Scientist: The target is the tetracycline repressor C-all-alpha domain protein of Mycolicibacterium anyangense, possibly just one domain of it: MRRVAQKLGVNPTSLYNHVPDRAAMVEDVRALVSAKIDSAPLRELPWEDGLLAWARSYRRAFARHPRAIPLLMTTRASAPVLLAGYEDFVIAAESVGWPSAEVLPLLTAFESFILGSVLDMSGPTVVFDPTGQEEHFPRFTAAYSTLQNEDPDDPIATRAFERGLSMLVASARPA

The starting minibinder is: SEREELLGAIYLLFDVAFDAGNEKLKQKAMNKARKFFGQLVENDENADELKAEFEAYVEEKRKAQ

Backbone model:
Amino acid sequence: MRRVAQKLGVNPTSLYNHVPDRAAMVEDVRALVSAKIDSAPLRELPWEDGLLAWARSYRRAFARHPRAIPLLMTTRASAPVLLAGYEDFVIAAESVGWPSAEVLPLLTAFESFILGSVLDMSGPTVVFDPTGQEEHFPRFTAAYSTLQNEDPDDPIATRAFERGLSMLVASARPA
Amino acid sequence: SEREELLGAIYLLFDVAFDAGNEKLKQKAMNKARKFFGQLVENDENADELKAEFEAYVEEKRKAQ
């Protein structure tokens, strides 16, 4: 990728009509990734179980292609496959009493959490590194040290996702 | 640059297409990625080298299956 990019751009201006339609590429990526998201649990299971299954499938879909996240976040989605999943969410949320005006904020809260978790998987295990400052921050350093022996069958990023998802689902019914 | 961003999007489209669960859908989307790639490099003086590099990437993905 980087090597190929370095060899581009020897000459032509953007005035040539050889530049691919970026919007078309974005919608193709969106449709392909979104097709991996399984919204059937929202139709078929009790609300909380449906949310758990849906969110996990959503995370798995994007975890394979985390670079899609910033690309898709800059445009509005109109792909029918994506809207079909959102329809399933709206129907399920209204069926447990969410007012229509609250449903899309709720959906956004879940999506923001899920996508943030995918980006977390792609980054360092801990954003801040206490190296050289251990004596000033002994409790954080002790916690940081536990992450050096990460279990590949139970990654920290996945544990964080499951904890946060559990918290969101526990509050996913209207008052 | 815009060209680098478009190149990145093309490689991403190919990656996501390669991951599709239906062989016909996979081939259709991979062909779209190739078409977009061809459009991007059409008048580039390094077009042959860039195409060879893209096809080497494609072959590497196939070997990893």
């Amino acid at each position: 990728m980087r090597r190929v990019a370095q060899k581009l751009g020897v000459n032509p201006t953007s005035l040539y009509n050889h530049v691919p339609d970026r919007a078309a590429m974005v919608e193709d990526v969106r449709a392909l990734v979104s097709a991996k998201i399984d919204s059937a649990p929202l139709r078929e299971l009790p609300w909380e179980d449906g949310l758990l299954a849906w969110a996990r499938s959503y995370r798995r879909a994007f975890a394979r292609h985390p670079r899609a996240i910033p690309l898709l976040m800059t445009t509005r989605a109109s792909a029918p496959v994506l809207l079909a999943g959102y329809e399933d969410f709206v129907i399920a949320a209204e069926s447990v009493g969410w007012p229509s005006a609250e449903v899309l904020p709720l959906l956004t809260a879940f999506e923001s959490f899920i996508l943030g978790s995918v980006l977390d998987m792609s980054g360092p295990t801990v954003v801040f590194d206490p190296t050289g400052q251990e004596e000033h921050f002994p409790r954080f350093t002790a916690a940081y040290s536990t992450l050096q022996n990460e279990d590949p069958d139970d990654p920290i990023a996945t544990r964080a996702f499951e904890r946060g998802l559990s918290m969101l689902v526990a509050s996913a019914r209207p008052a | 640059s815009e060209r680098e961003e478009l190149l990145g999007a093309i490689y991403l489209l190919f990656d996501v297409a390669f991951d599709a669960g239906n062989e016909k859908l996979k081939q259709k989307a991979m062909n779209k990625a190739r078409k977009f790639f061809g459009q991007l490099v059409e008048n580039d003086e390094n077009a042959d080298e860039l195409k060879a590099e893209f096809e080497a990437y494609v072959e590497e993905k196939r070997k990893a299956q």

Colleague: All structures and binding effects here come from computation, not measurement.

Scientist: Is the candidate with L7->A and L50->F predicted to bind worse than the starting design?

Colleague: Yes, far worse, and it has no reliable bound position. Neither binder leucine, in helices 1 and 3, has a steady target contact. Shrinking one and enlarging the other may disturb the binder's own fold.

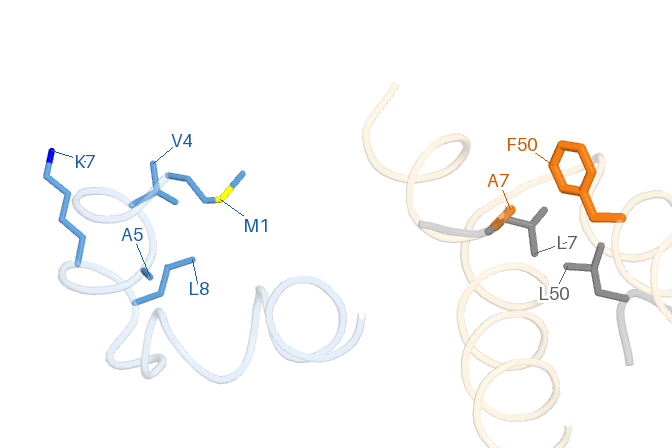
L7->A and L50->F with target M1, V4, A5, K7 and L8; old side chains are gray, new ones orange and target residues blue. Only one of the repeated predictions is pictured each time, with dashes for its possible hydrogen bonds; a bond that most other predictions lack is treated as absent in the text.

Scientist: I only have budget for predicted improvements. Does Y11->F with Q39->T qualify?

Colleague: It doesn't; predicted binding goes down. Binder position 11 stays off the target. In helix 2, Q39 grazes target H18 and P20, while the shorter threonine reaches only H18. The binder shifts, gaining some contacts but losing the salt bridge from its K32 to target D28.

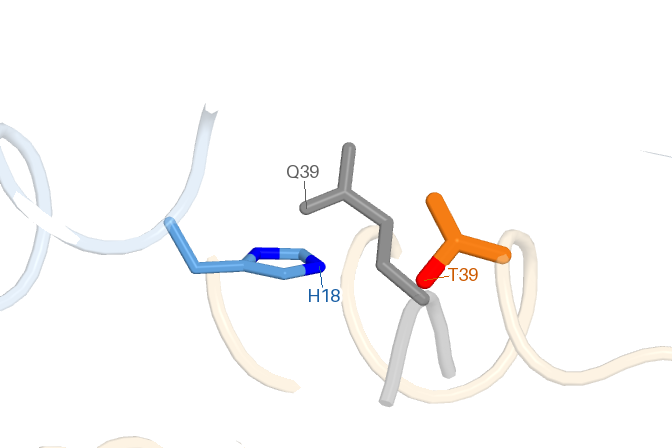
Q39->T with target H18, the old binder overlaid on the new pose.

Scientist: Give a verdict on E45->D: tighter, looser or the same?

Colleague: About the same, as modelled. This binder loop residue keeps its charge and has no steady target contact either way. A salt bridge appears between binder D19 and target K36, without evident benefit.

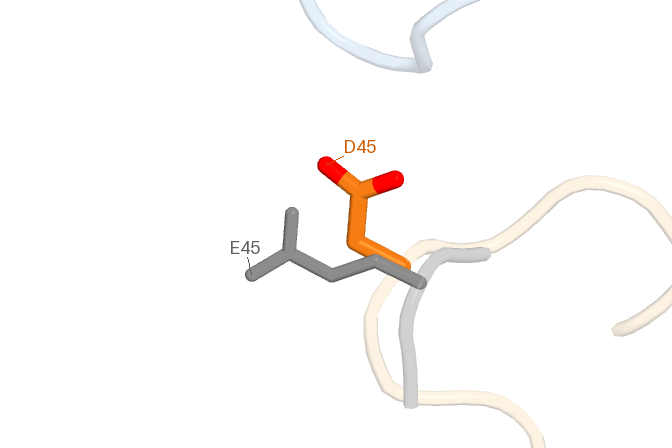
E45->D, the old binder overlaid on the new pose, with no target residue close enough to draw.

Scientist: Is A9->L an upgrade or a downgrade?

Colleague: A predicted upgrade, and it becomes the incumbent. In binder helix 1, alanine touches only target M25; leucine also reaches R22. The larger nonpolar side chain probably fills spare room against the methionine and the arginine's hydrocarbon stem.

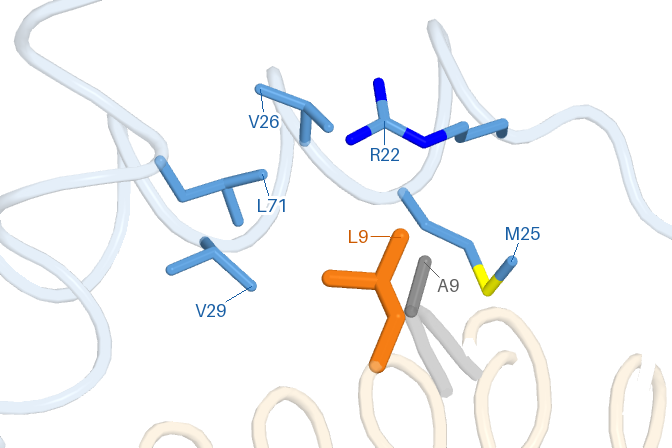
A9->L with target R22, M25, V26, V29 and L71.

Scientist: With L9 in place, does E45->D bind worse than the incumbent?

Colleague: No, it is predicted to be equivalent. Again neither acid engages the target steadily, so the incumbent keeps E45.

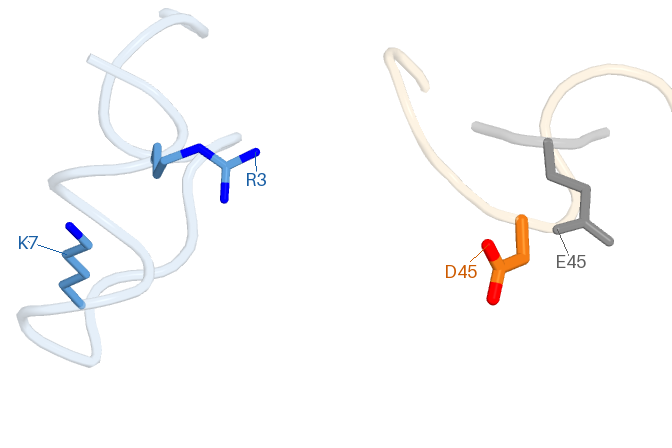
E45->D with target R3 and K7.

Scientist: Does L12->V with V16->Y make the cut?

Colleague: It doesn't; predicted binding drops sharply, with no dependable docking arrangement. In the incumbent's helix 1, L12 rests against target V29, R67 and A68, and V16 against L32, V33 and H65. Valine may leave a gap, or tyrosine may crowd its site; the pair can't tell us which.

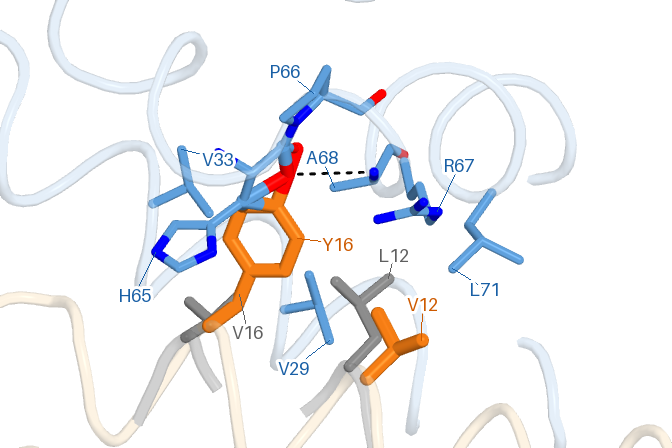
L12->V and V16->Y with target V29, V33, H65, R67, A68 and L71.

Scientist: Tighter, looser or the same for L12->W with L25->K?

Colleague: Much looser, in the prediction. Binder W12 keeps leucine's partners and adds target L71. In helix 2, L25 skims target L32, and lysine skims A35 too. Yet the binder shifts. The bulky ring may fit poorly, or the added positive charge may be unwelcome.

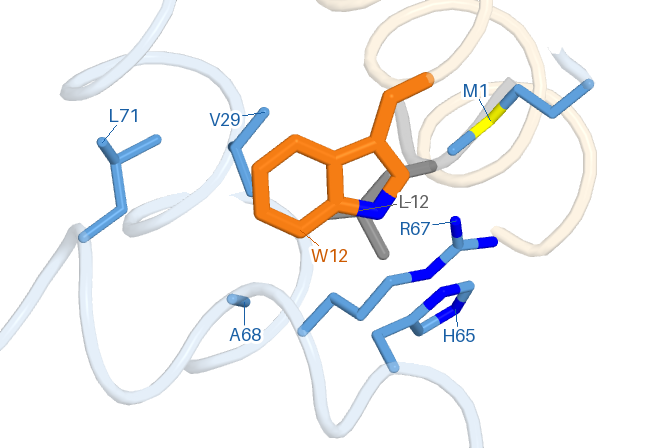
L12->W with target V29, H65, R67, A68 and L71.

Scientist: Upgrade or downgrade for I10->L?

Colleague: A predicted downgrade. Isoleucine in binder helix 1 sits against target M25, whereas leucine only brushes it. They are the same size, so isoleucine's branch near the backbone probably gives the better fit.

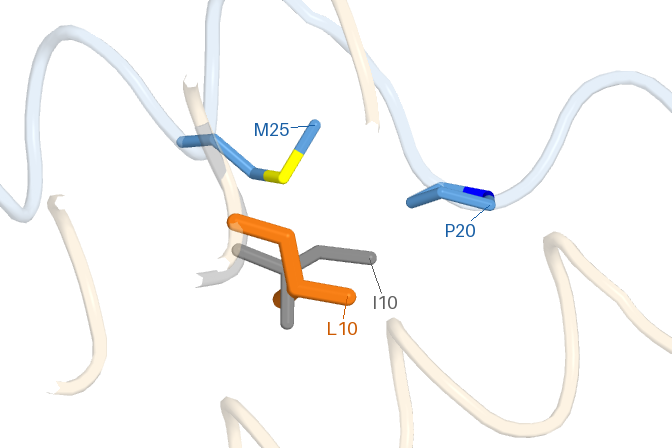
I10->L with target P20 and M25.

Scientist: Is D19->N worse than the incumbent?

Colleague: Yes, it is predicted to be worse. Binder D19, in helix 1, forms a salt bridge with target R64 and hydrogen bonds to H65 and, through backbone, K36. Neutral asparagine keeps the K36 bond, but only hydrogen-bonds to R64 and loses the H65 bond. The binder shifts, and its D15 bonds to H65 instead. The negative charge appears to matter beside this basic patch.

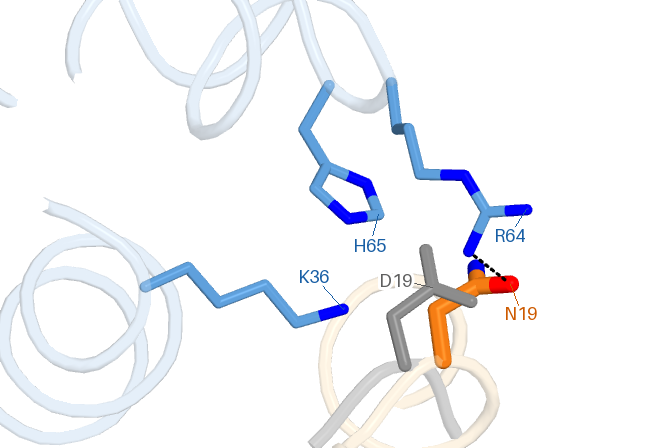
D19->N with target K36, R64 and H65.

Scientist: Does E42->V with D44->Q earn a place in the budget?

Colleague: It doesn't; computed binding falls. Binder E42, in helix 2, loses a faint contact with target H18, while loop position 44 has no steady partner either way. The binder moves, making new contacts around target D28 and L32 but losing its L6 contact with target R22 and its D19 bond to target K36. Removing two negative charges might contribute.

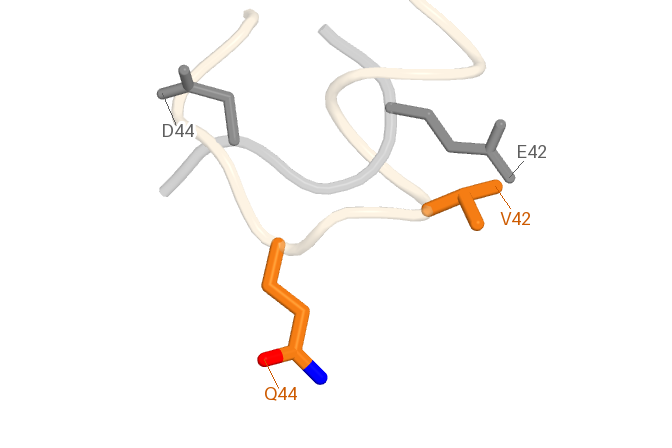
E42->V and D44->Q, the old binder overlaid on the new pose, with no target residue close enough to draw.

Scientist: Your verdict on Q39->M with E42->Q?

Colleague: About the same predicted binding. Binder Q39 lies against target P20, and methionine extends that to H18 and V19. Position 42 still just grazes H18. The wider contact brings no net gain, so neither replacement is kept.

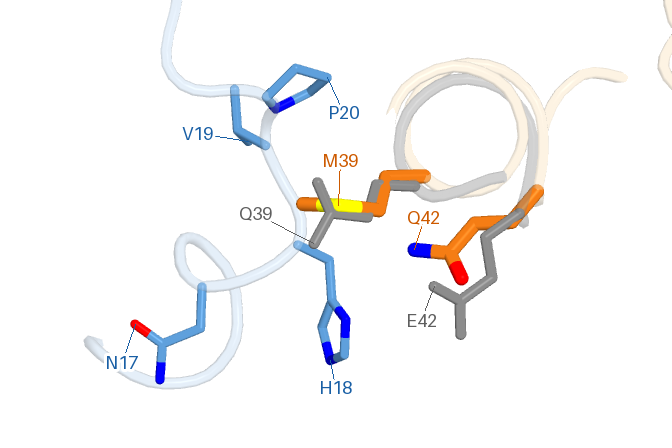
Q39->M and E42->Q with target N17, H18, V19 and P20.

Scientist: Is L25->E with E45->D a step up or down?

Colleague: A predicted step up, and both pass into the incumbent. Binder position 25 loses its light touch on target L32, and position 45 still has no steady partner. Since E45->D alone is neutral, L25->E is the likelier cause. Contacts don't explain it; glutamate may suit an exposed site or the target's positive charges.

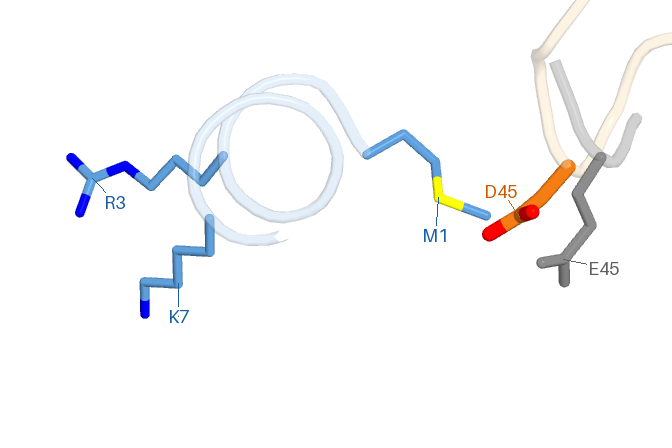
E45->D with target M1, R3 and K7.

Scientist: Does L13->G with D45->M bind worse than that incumbent?

Colleague: Yes, far worse by prediction. Binder L13 lies against target D28 and V29; glycine scarcely reaches V29, and position 45 remains unengaged. The binder shifts, and its I10, D19 and A29 lose contacts. Glycine plausibly leaves a cavity and loosens helix 1, though it isn't tested alone.

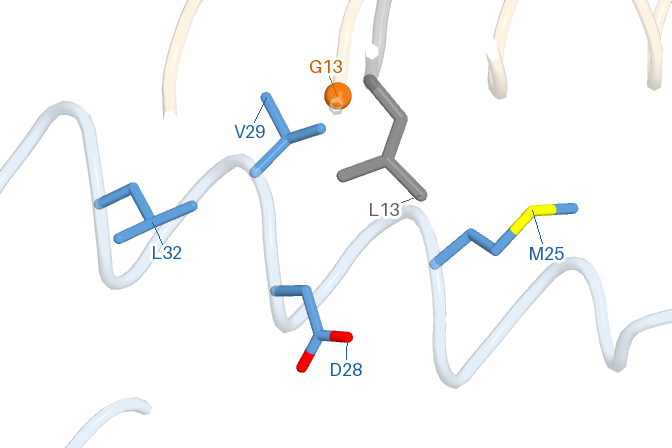
L13->G with target M25, D28, V29 and L32.

Scientist: Would V16->I with L40->A qualify as an improvement?

Colleague: It wouldn't; predicted binding declines. Binder I16 adds target V29 to valine's partners, but binder L12 loses that same contact, suggesting crowding. In helix 2, alanine keeps little of L40's contact with target P20. The binder's links to target R22 through L6 and K36 through D19 also go. Either replacement could be responsible.

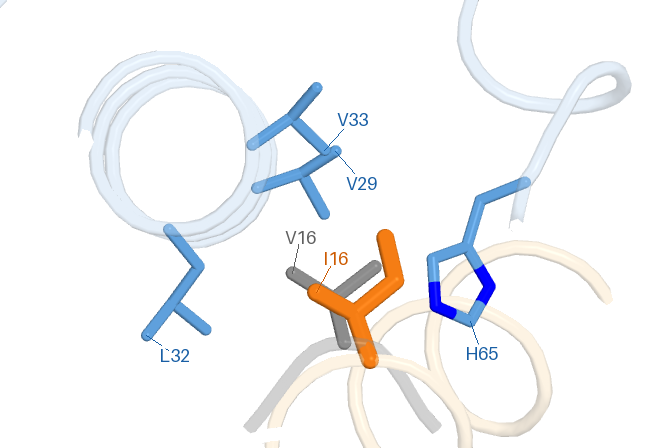
V16->I with target V29, L32, V33 and H65.

Scientist: Tighter, looser or unchanged with A17->V and N43->I?

Colleague: Essentially unchanged, as computed. Binder position 17 brushes target L32 either way. In the loop, N43 has no steady partner, while isoleucine meets target M1, L15, Y16 and V19, with a backbone-to-backbone hydrogen bond to M1. The contacts don't explain why this gains nothing, and the incumbent stays.

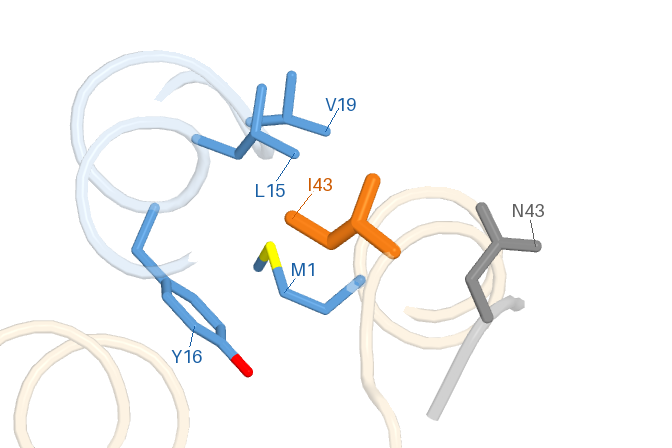
N43->I with target M1, L15, Y16 and V19.

Scientist: Is D15->A with L40->M an upgrade or a downgrade?

Colleague: A large predicted downgrade. Binder position 15 still grazes target H65 and position 40 still meets P20, but the binder shifts. Those contacts offer little explanation; losing an acid near the basic patch, or leucine's shape, may matter.

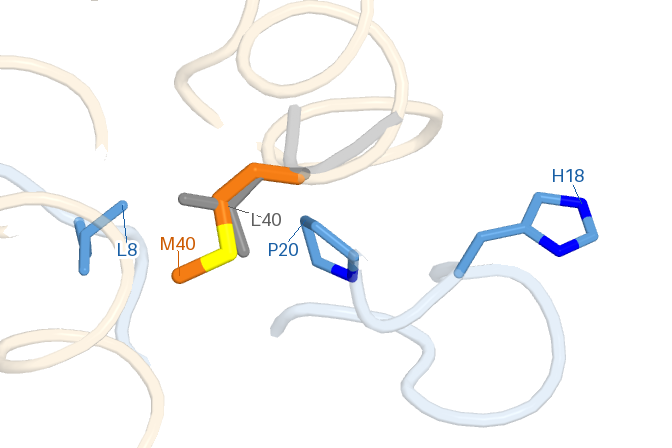
L40->M with target L8, H18 and P20, the old binder overlaid on the new pose.

Scientist: Which design comes out best?

Colleague: The one carrying A9->L, L25->E and E45->D, predicted to bind far better than the start, with a confidently modelled interface: SEREELLGLIYLLFDVAFDAGNEKEKQKAMNKARKFFGQLVENDDNADELKAEFEAYVEEKRKAQ

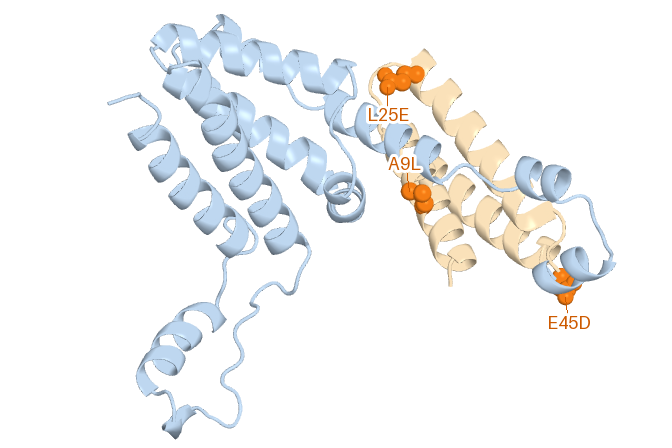
The final complex, target pale blue and binder pale orange, with side chains that differ from the start as orange spheres.

Scientist: So what does this target want from a binder?

Colleague: The predictions favor a nonpolar stripe along binder helix 1: L6, L9, I10, L12, L13 and V16, covering the target from R22 and M25 through V29 and V33 to H65 and A68. Leucine beats alanine at 9, and isoleucine beats leucine at 10. The stripe ends best in an acid, D19, facing target R64, H65 and K36.

From binder helix 2, A29 meets target L32, K32 pairs with target D28, and F36, Q39 and L40 gather around target P20. Glutamate appears preferable at binder position 25, and either acid serves at 45.

The predictions argue against neutralizing binder D19. More tentatively, since the evidence comes from paired replacements, avoid resizing binder residues 12, 13 and 16, replacing L40, removing other acids, or changing L7 and L50 together. Extra contacts alone are no reason to expect tighter binding.